# A nanobody against TsaE from Phycisphaerae

A glutamate on a helix sits at the heart of this site on TsaE, a tRNA threonylcarbamoyladenosine biosynthesis protein from Phycisphaerae. A neighboring helix offers hydrophobic and charged side chains, and a glycine-rich loop runs alongside. All structures and binding outcomes here come from computation, with no experimental measurement behind them.

Target sequence: MESRMTIMNNEQETLDAAINFAKQLTPPAVILLEGELGAGKTCFVRGMCEGLGGDPRQVSSPTFSIMQEYEVVSAGRLVHIDAYRLSGEDELATIGWDELLEDKNVVIAIEWPSRIKNALPPDSLTIQLEHIDIQTRELLINV

Starting nanobody: QVQLQESGGGLVQPGGSLRLSCAASGTTLEGHPLGWYRQAPGKERELVASITSLGDPVYAESVEGRFTISRDNVKNTLYLQMNSLKPEDTAMYYCRDWESNSWGQGTQVTVSS

Predicted structure:
């Protein structure tokens, strides 16, 4: 699939783009969220949760908890991982990574995926969020 | 003060239909992400259908093709059209406005031969 770029001028447009992206997902899926702090990664997960038929208000950053799960209707669950505090792939057993990858009815969204790059499935989808100015973000979808 | 009031439940035979309504006051439902949940006796409450802030419906696999969620912005009311009802659909049904985090009181649906 070709790369696609979208300009988002506020937080609502980031949510809307994520809703539209998530409507097209069929579990299982692994979604990699790349971008600097404040680029809208957690906001994108919130829109994904809504687009999968879940309550977007449940979504918060899992930086300290590492992993959170959200009830959605389009999959068994949306699993939200923040790999920022992981030192590498060796710590993946503590969150049950292999079992997650075997679950055929899960959507996994990963913030800071470079921390575990050698453990990522080859068919993962990458979402790049770039800060352009105070309210503007750039979304780039790579397959 | 947000209030949600469900109605339209009842007793129906397998294969029948019901239309649930959720009338809202104290808020405008247009543009809100909204959901329908159900809870059978002795079971956890489960989400069965939602409508996104963009107006797109999303359904659990167990009800897809049989249930239709919709919103009437003039009446400020959320609907759940339930067709081809099965005994497994027997539950108390609740609407929820995720924007205001509000629940209705529920309406009972009973599917029995």
């Amino acid at each position: 699939m070709e790369s696609r770029m979208t300009i988002m001028n506020n937080e609502q447009e980031t949510l809307d783009a994520a809703i539209n992206f998530a409507k097209q997902l069929t579990p299982p899926a692994v979604i990699l969220l790349e971008g600097e702090l404040g680029a809208g990664k957690t906001c994108f997960v919130r829109g994904m949760c809504e687009g999968l038929g879940g309550d977007p208000r449940q979504v918060s950053s899992p930086t300290f908890s590492i992993m959170q799960e959200y009830e959605v209707v389009s999959a068994g669950r949306l699993v939200h991982i923040d790999a920022y505090r992981l030192s590498g792939e060796d710590e993946l057993a503590t969150i049950g990574w292999d079992e997650l990858l075997e679950d055929k009815n899960v959507v996994i969204a990963i913030e800071w995926p470079s921390r575990i790059k050698n453990a990522l499935p080859p068919d993962s989808l990458t979402i790049q969020l770039e800060h352009i100015d105070i309210q503007t973000r750039e979304l780039l979808i790579n397959v | 003060q947000v209030q949600l009031q469900e109605s339209g439940g009842g007793l129906v035979q397998p294969g029948g239909s019901l239309r649930l309504s959720c009338a809202a006051s104290g808020t405008t439902l247009e543009g809100h992400p909204l959901g329908w949940y159900r809870q059978a006796p002795g079971k956890e409450r489960e989400l069965v259908a939602s409508i996104t802030s963009l107006g797109d419906p999303v359904y659990a696999e167990s009800v897809e093709g049989r249930f239709t969620i919709s919103r009437d912005n003039v009446k400020n009311t959320l609907y759940l059209q339930m067709n081809s009802l099965k005994p497994e659909d027997t539950a108390m049904y609740y609407c929820r406005d995720w924007e205001s985090n509000s629940w209705g009181q529920g309406t009972q649906v009973t599917v029995s031969s």

Numbering is sequential along each chain and follows no antibody scheme. The glutamate is target E50, which meets binder P33 in CDR1 and T52 and S53 in CDR2. Each variant makes one substitution in the reference, the best design up to that point.

## CDR2 on the D16–I19 helix

L54F replaces a binder leucine that rests against target D16 and I19. The variant scores far below the reference. No reliable binding pose emerges, perhaps because a rigid ring fits poorly against this helix face.

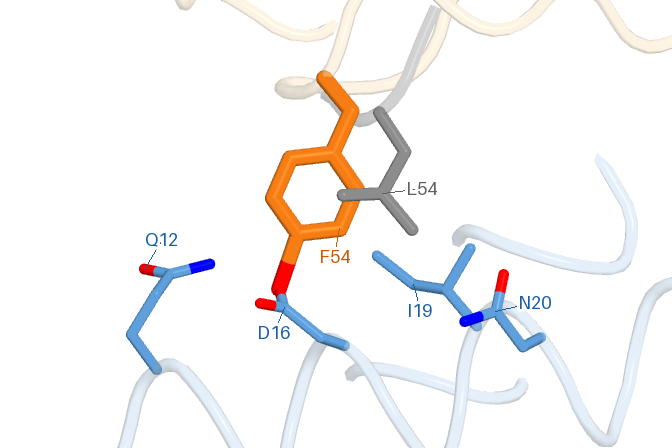
Binder L54F near target Q12, D16, I19 and N20, with the old side chain gray, the new one orange and target residues blue. The close-ups each come from a single predicted structure, whose polar contacts are dashed; a bond that most other predictions lack is treated as absent in the text.

L54I swaps the same leucine, with its D16 and I19 contacts, for its isomer. Predicted affinity is lower. Isoleucine still touches both residues, so the contacts do not explain the loss, though branching next to the backbone may be awkward here.

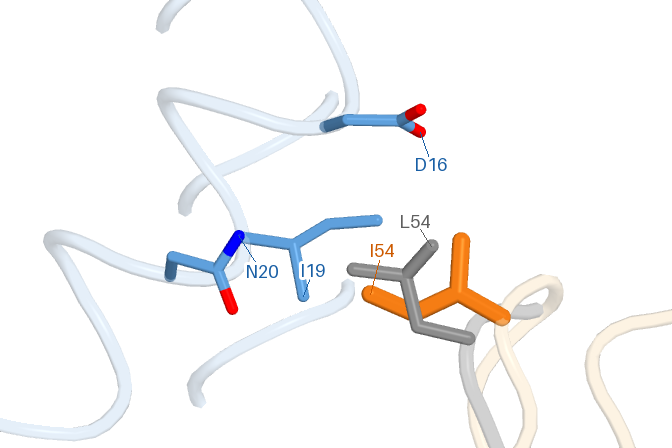
Binder L54I with target D16, I19 and N20.

L54Y puts tyrosine in place of the leucine on D16 and I19. It underperforms badly in silico. As with phenylalanine, the pose is uncertain, which suggests that the aromatic ring is the problem.

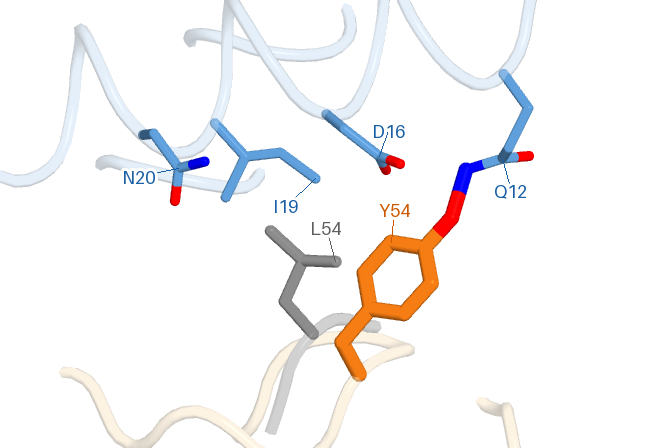
Binder L54Y beside target Q12, D16, I19 and N20.

## CDR3 over the glycine-rich loop

Binder W98 lies across target G54, D55 and P56, and W98L makes it smaller and aliphatic. The substitution is predicted to be deleterious, and the complex cannot be modelled with confidence. Glycine exposes backbone and proline offers a ring, a surface that probably suits a broad, flat indole better than leucine.

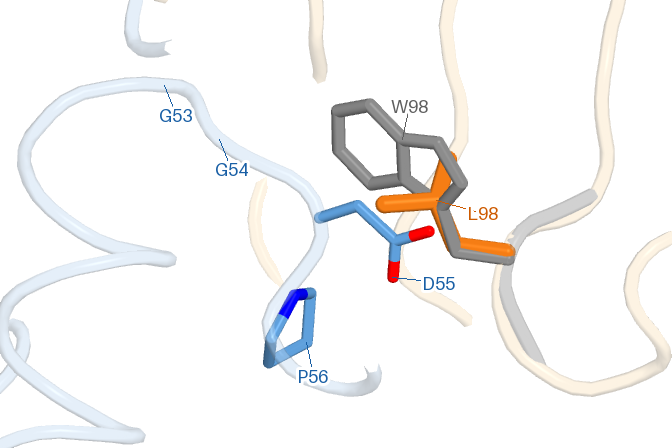
Binder W98L, overlaid on the earlier design's pose, with target G53, G54, D55 and P56.

## The edge near target V73

Y59T shortens a CDR2 tyrosine that only grazes target V73. This variant outperforms the reference in silico and takes its place. Threonine makes equally little contact, so the gain may be indirect, perhaps through its preference for an extended backbone.

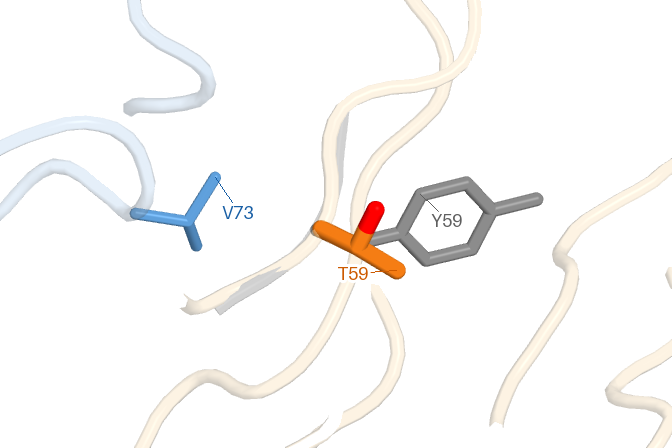
Binder Y59T and target V73.

Next door, V58G removes a binder side chain that sits against target G53 and V73. Predicted affinity is higher, and the substitution is kept alongside Y59T. Glycine hardly reaches V73, but binder framework residue L47 gains a contact with target V72. Removing bulk may let the surfaces settle closer together.

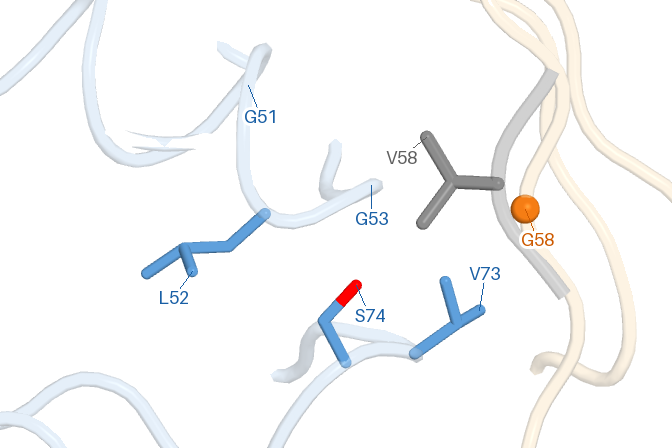
Binder V58G near target G51, L52, G53, V73 and S74.

## The CDR3 tryptophan

W98R exchanges the binder indole on target G54, D55 and P56 for a positive side chain. The result scores far below the reference, with no dependable pose. Arginine could in principle pair with D55, but binder R96 already does, and a flexible chain probably covers the loop poorly.

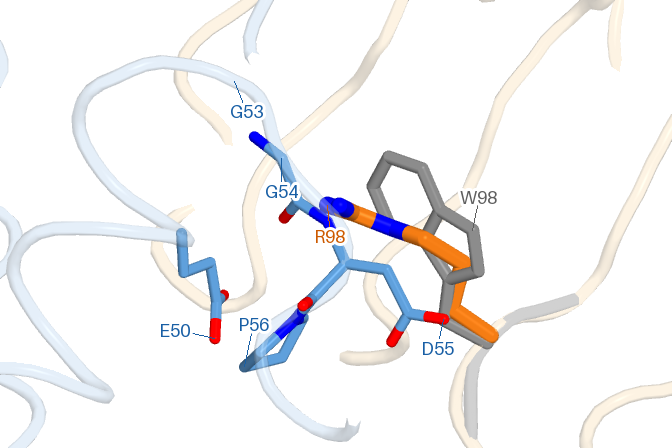
Binder W98R, superposed on the earlier pose, with target E50, G53, G54, D55 and P56.

W98F keeps an aromatic side chain where tryptophan covers those loop residues. Predicted affinity is much lower. Phenylalanine still touches G54, D55 and P56, while binder L47 loses target V72. Aromatic character alone appears insufficient, and the indole's size or shape may matter.

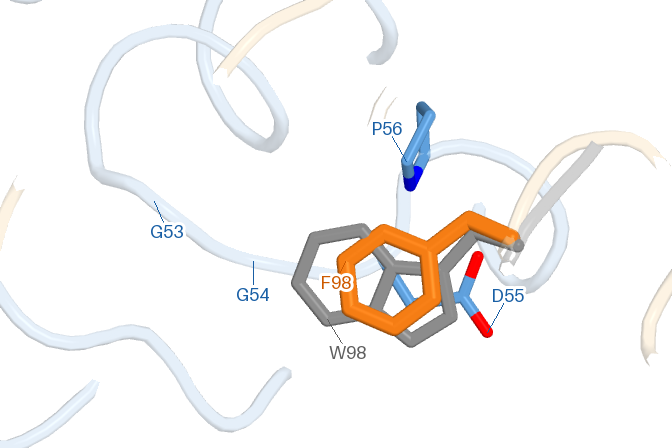
Binder W98F against target G53, G54, D55 and P56.

## CDR2 around target K23 and E50

Binder D56 lies against target K23 and forms a salt bridge with it, and D56N removes the charge while keeping nearly the same shape. This is predicted to be strongly deleterious. No trustworthy pose remains, and so conservative a change points to the charge pair as the likely loss.

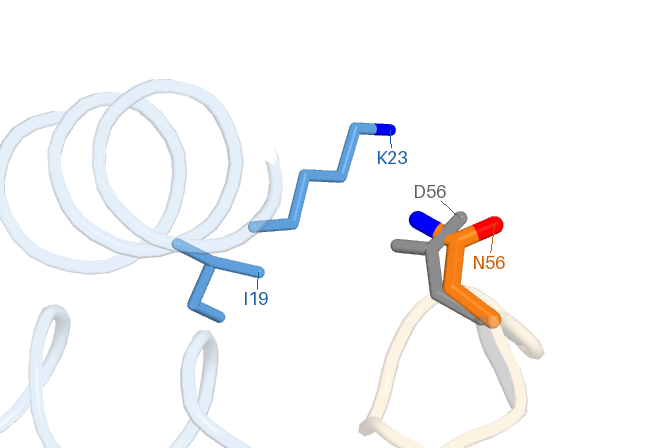
Binder D56N, placed on the earlier pose, with target I19 and K23.

T52R lengthens a binder threonine tucked against target I19 and E50. The variant underperforms by a wide margin in silico, and its placement is uncertain. Despite the nearby acid, there may be too little room for arginine, and target K23 could repel it.

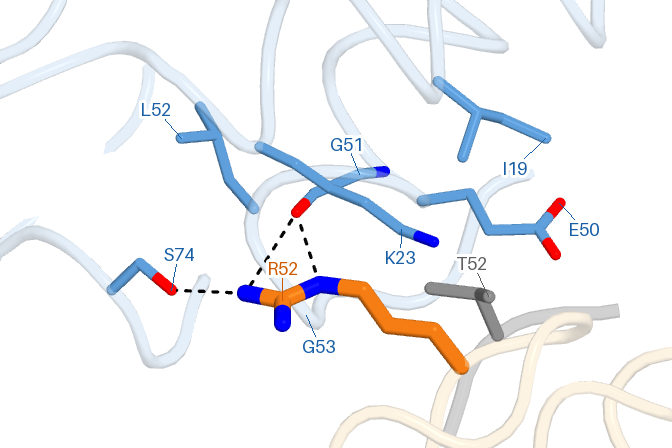
Binder T52R among target I19, K23, E50, G51, L52, G53 and S74.

## Binder position 59

T59D introduces an acid where binder threonine just brushes target V73. It scores far below the reference and yields no reliable pose. So faint a contact explains little, but aspartate favors extended backbone less than threonine or tyrosine does, and its charge may sit badly near V73.

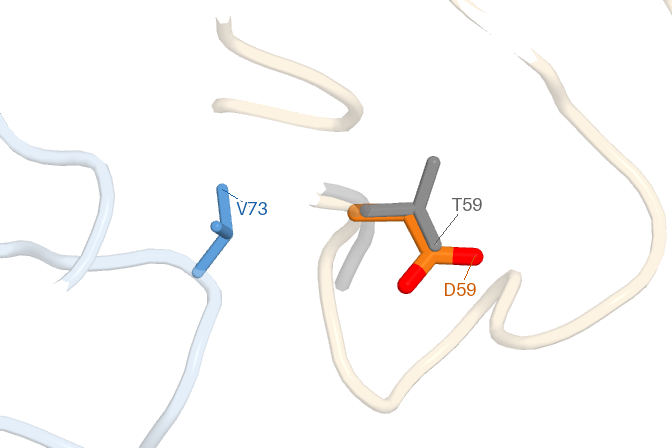
Binder T59D, overlaid on the earlier pose, with target V73.

## CDR2 between the helices

S53R replaces a binder serine that hydrogen-bonds to target E50 through both side chain and backbone. The substitution is predicted to be beneficial and joins Y59T and V58G in the reference. Arginine keeps the backbone bond, forms a salt bridge with E50, lies against I19 and E50, and hydrogen-bonds to target Q12. Unlike position 52, this position seems to give a long side chain room to link the helices.

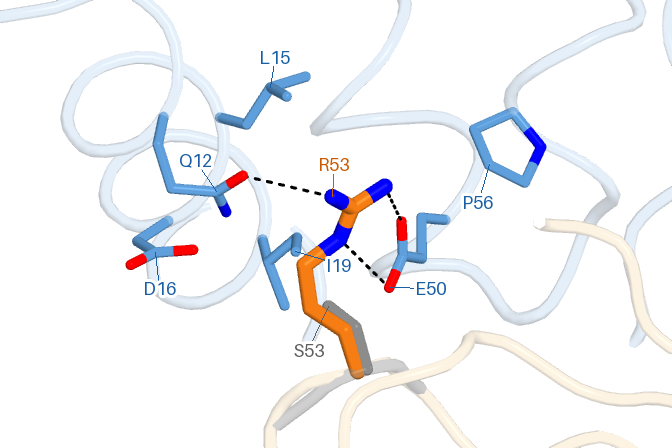
Binder R53, from S53R, with target Q12, L15, D16, I19, E50 and P56.

L54M substitutes methionine for the binder leucine on target D16 and I19. The change is predicted to be neutral, so leucine stays. Methionine keeps those contacts and also reaches target N20. Like leucine, it has no ring and no branch next to the backbone, which may be why it is tolerated.

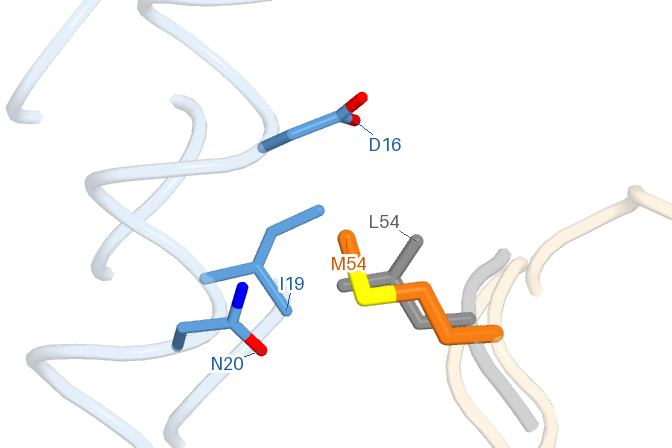
Binder L54M with target D16, I19 and N20.

## The G53–P56 stretch of the target

Binder S50 sits against target G53 and hydrogen-bonds to its backbone in the current reference, and S50V makes it larger and nonpolar. Predicted affinity is far lower, and the pose is unreliable. Valine has no hydroxyl for that bond and may crowd the glycine.

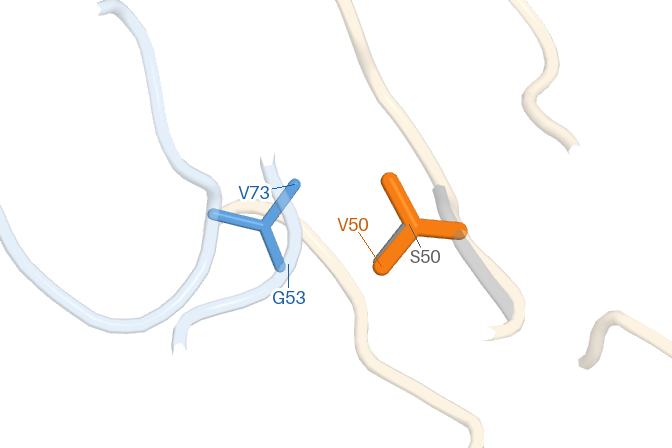
Binder S50V, superposed on the earlier pose, with target G53 and V73.

W98H puts a small polar ring in place of the binder tryptophan spanning target G54, D55 and P56. It underperforms sharply in silico, without a well-defined pose. Histidine can offer a ring NH as tryptophan does, but probably covers too little surface.

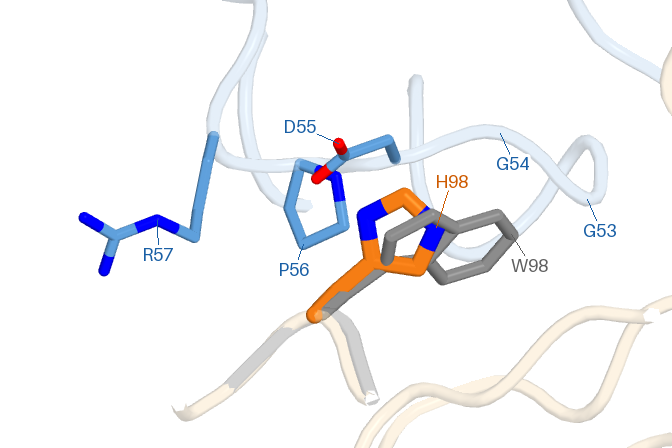
Binder W98H, placed on the earlier pose, with target G53, G54, D55, P56 and R57.

W98E replaces that same indole on the loop with an acid. This is predicted to be highly deleterious, and no convincing pose is found. The flat contact surface is presumably lost again, and glutamate may also repel target D55.

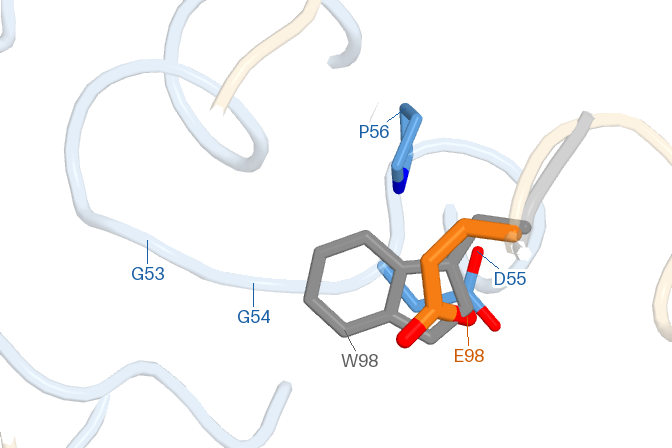
Binder W98E, overlaid on the earlier pose, with target G53, G54, D55 and P56.

## What the target wants from a binder

The best design carries S53R, V58G and Y59T. It scores far above the starting nanobody, and its interface is predicted with confidence.

Final nanobody: QVQLQESGGGLVQPGGSLRLSCAASGTTLEGHPLGWYRQAPGKERELVASITRLGDPGTAESVEGRFTISRDNVKNTLYLQMNSLKPEDTAMYYCRDWESNSWGQGTQVTVSS

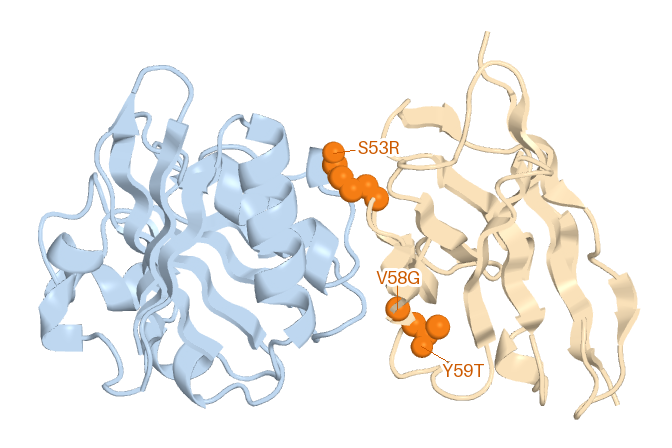
The final complex, with the target pale blue, the binder pale orange and side chains that differ from the start as orange spheres.

Along the helices, the predictions favor arginine at binder 53 to engage target E50, I19 and Q12, and a negative charge at binder 56 to pair with target K23. Binder 54 suits leucine or methionine against target D16 and I19, and binder 52 prefers compact threonine to arginine.

Over the glycine-rich loop, they favor a small hydroxyl side chain at binder 50 for the backbone of target G53, and tryptophan at binder 98, which scores above every replacement tried. Near target V73, smaller residues do better: glycine at binder 58 and threonine at 59.

Other modelled contacts are untested by substitution. Binder P33 rests on target E50 and P56, binder L47 on target E71 and V73, and binder N101 on target R57, while binder R96 forms a salt bridge with target D55.

The predictions argue against aromatic rings or isoleucine at binder 54, valine at 50, arginine at 52, aspartate at 59, neutralizing 56, and giving up the tryptophan at 98.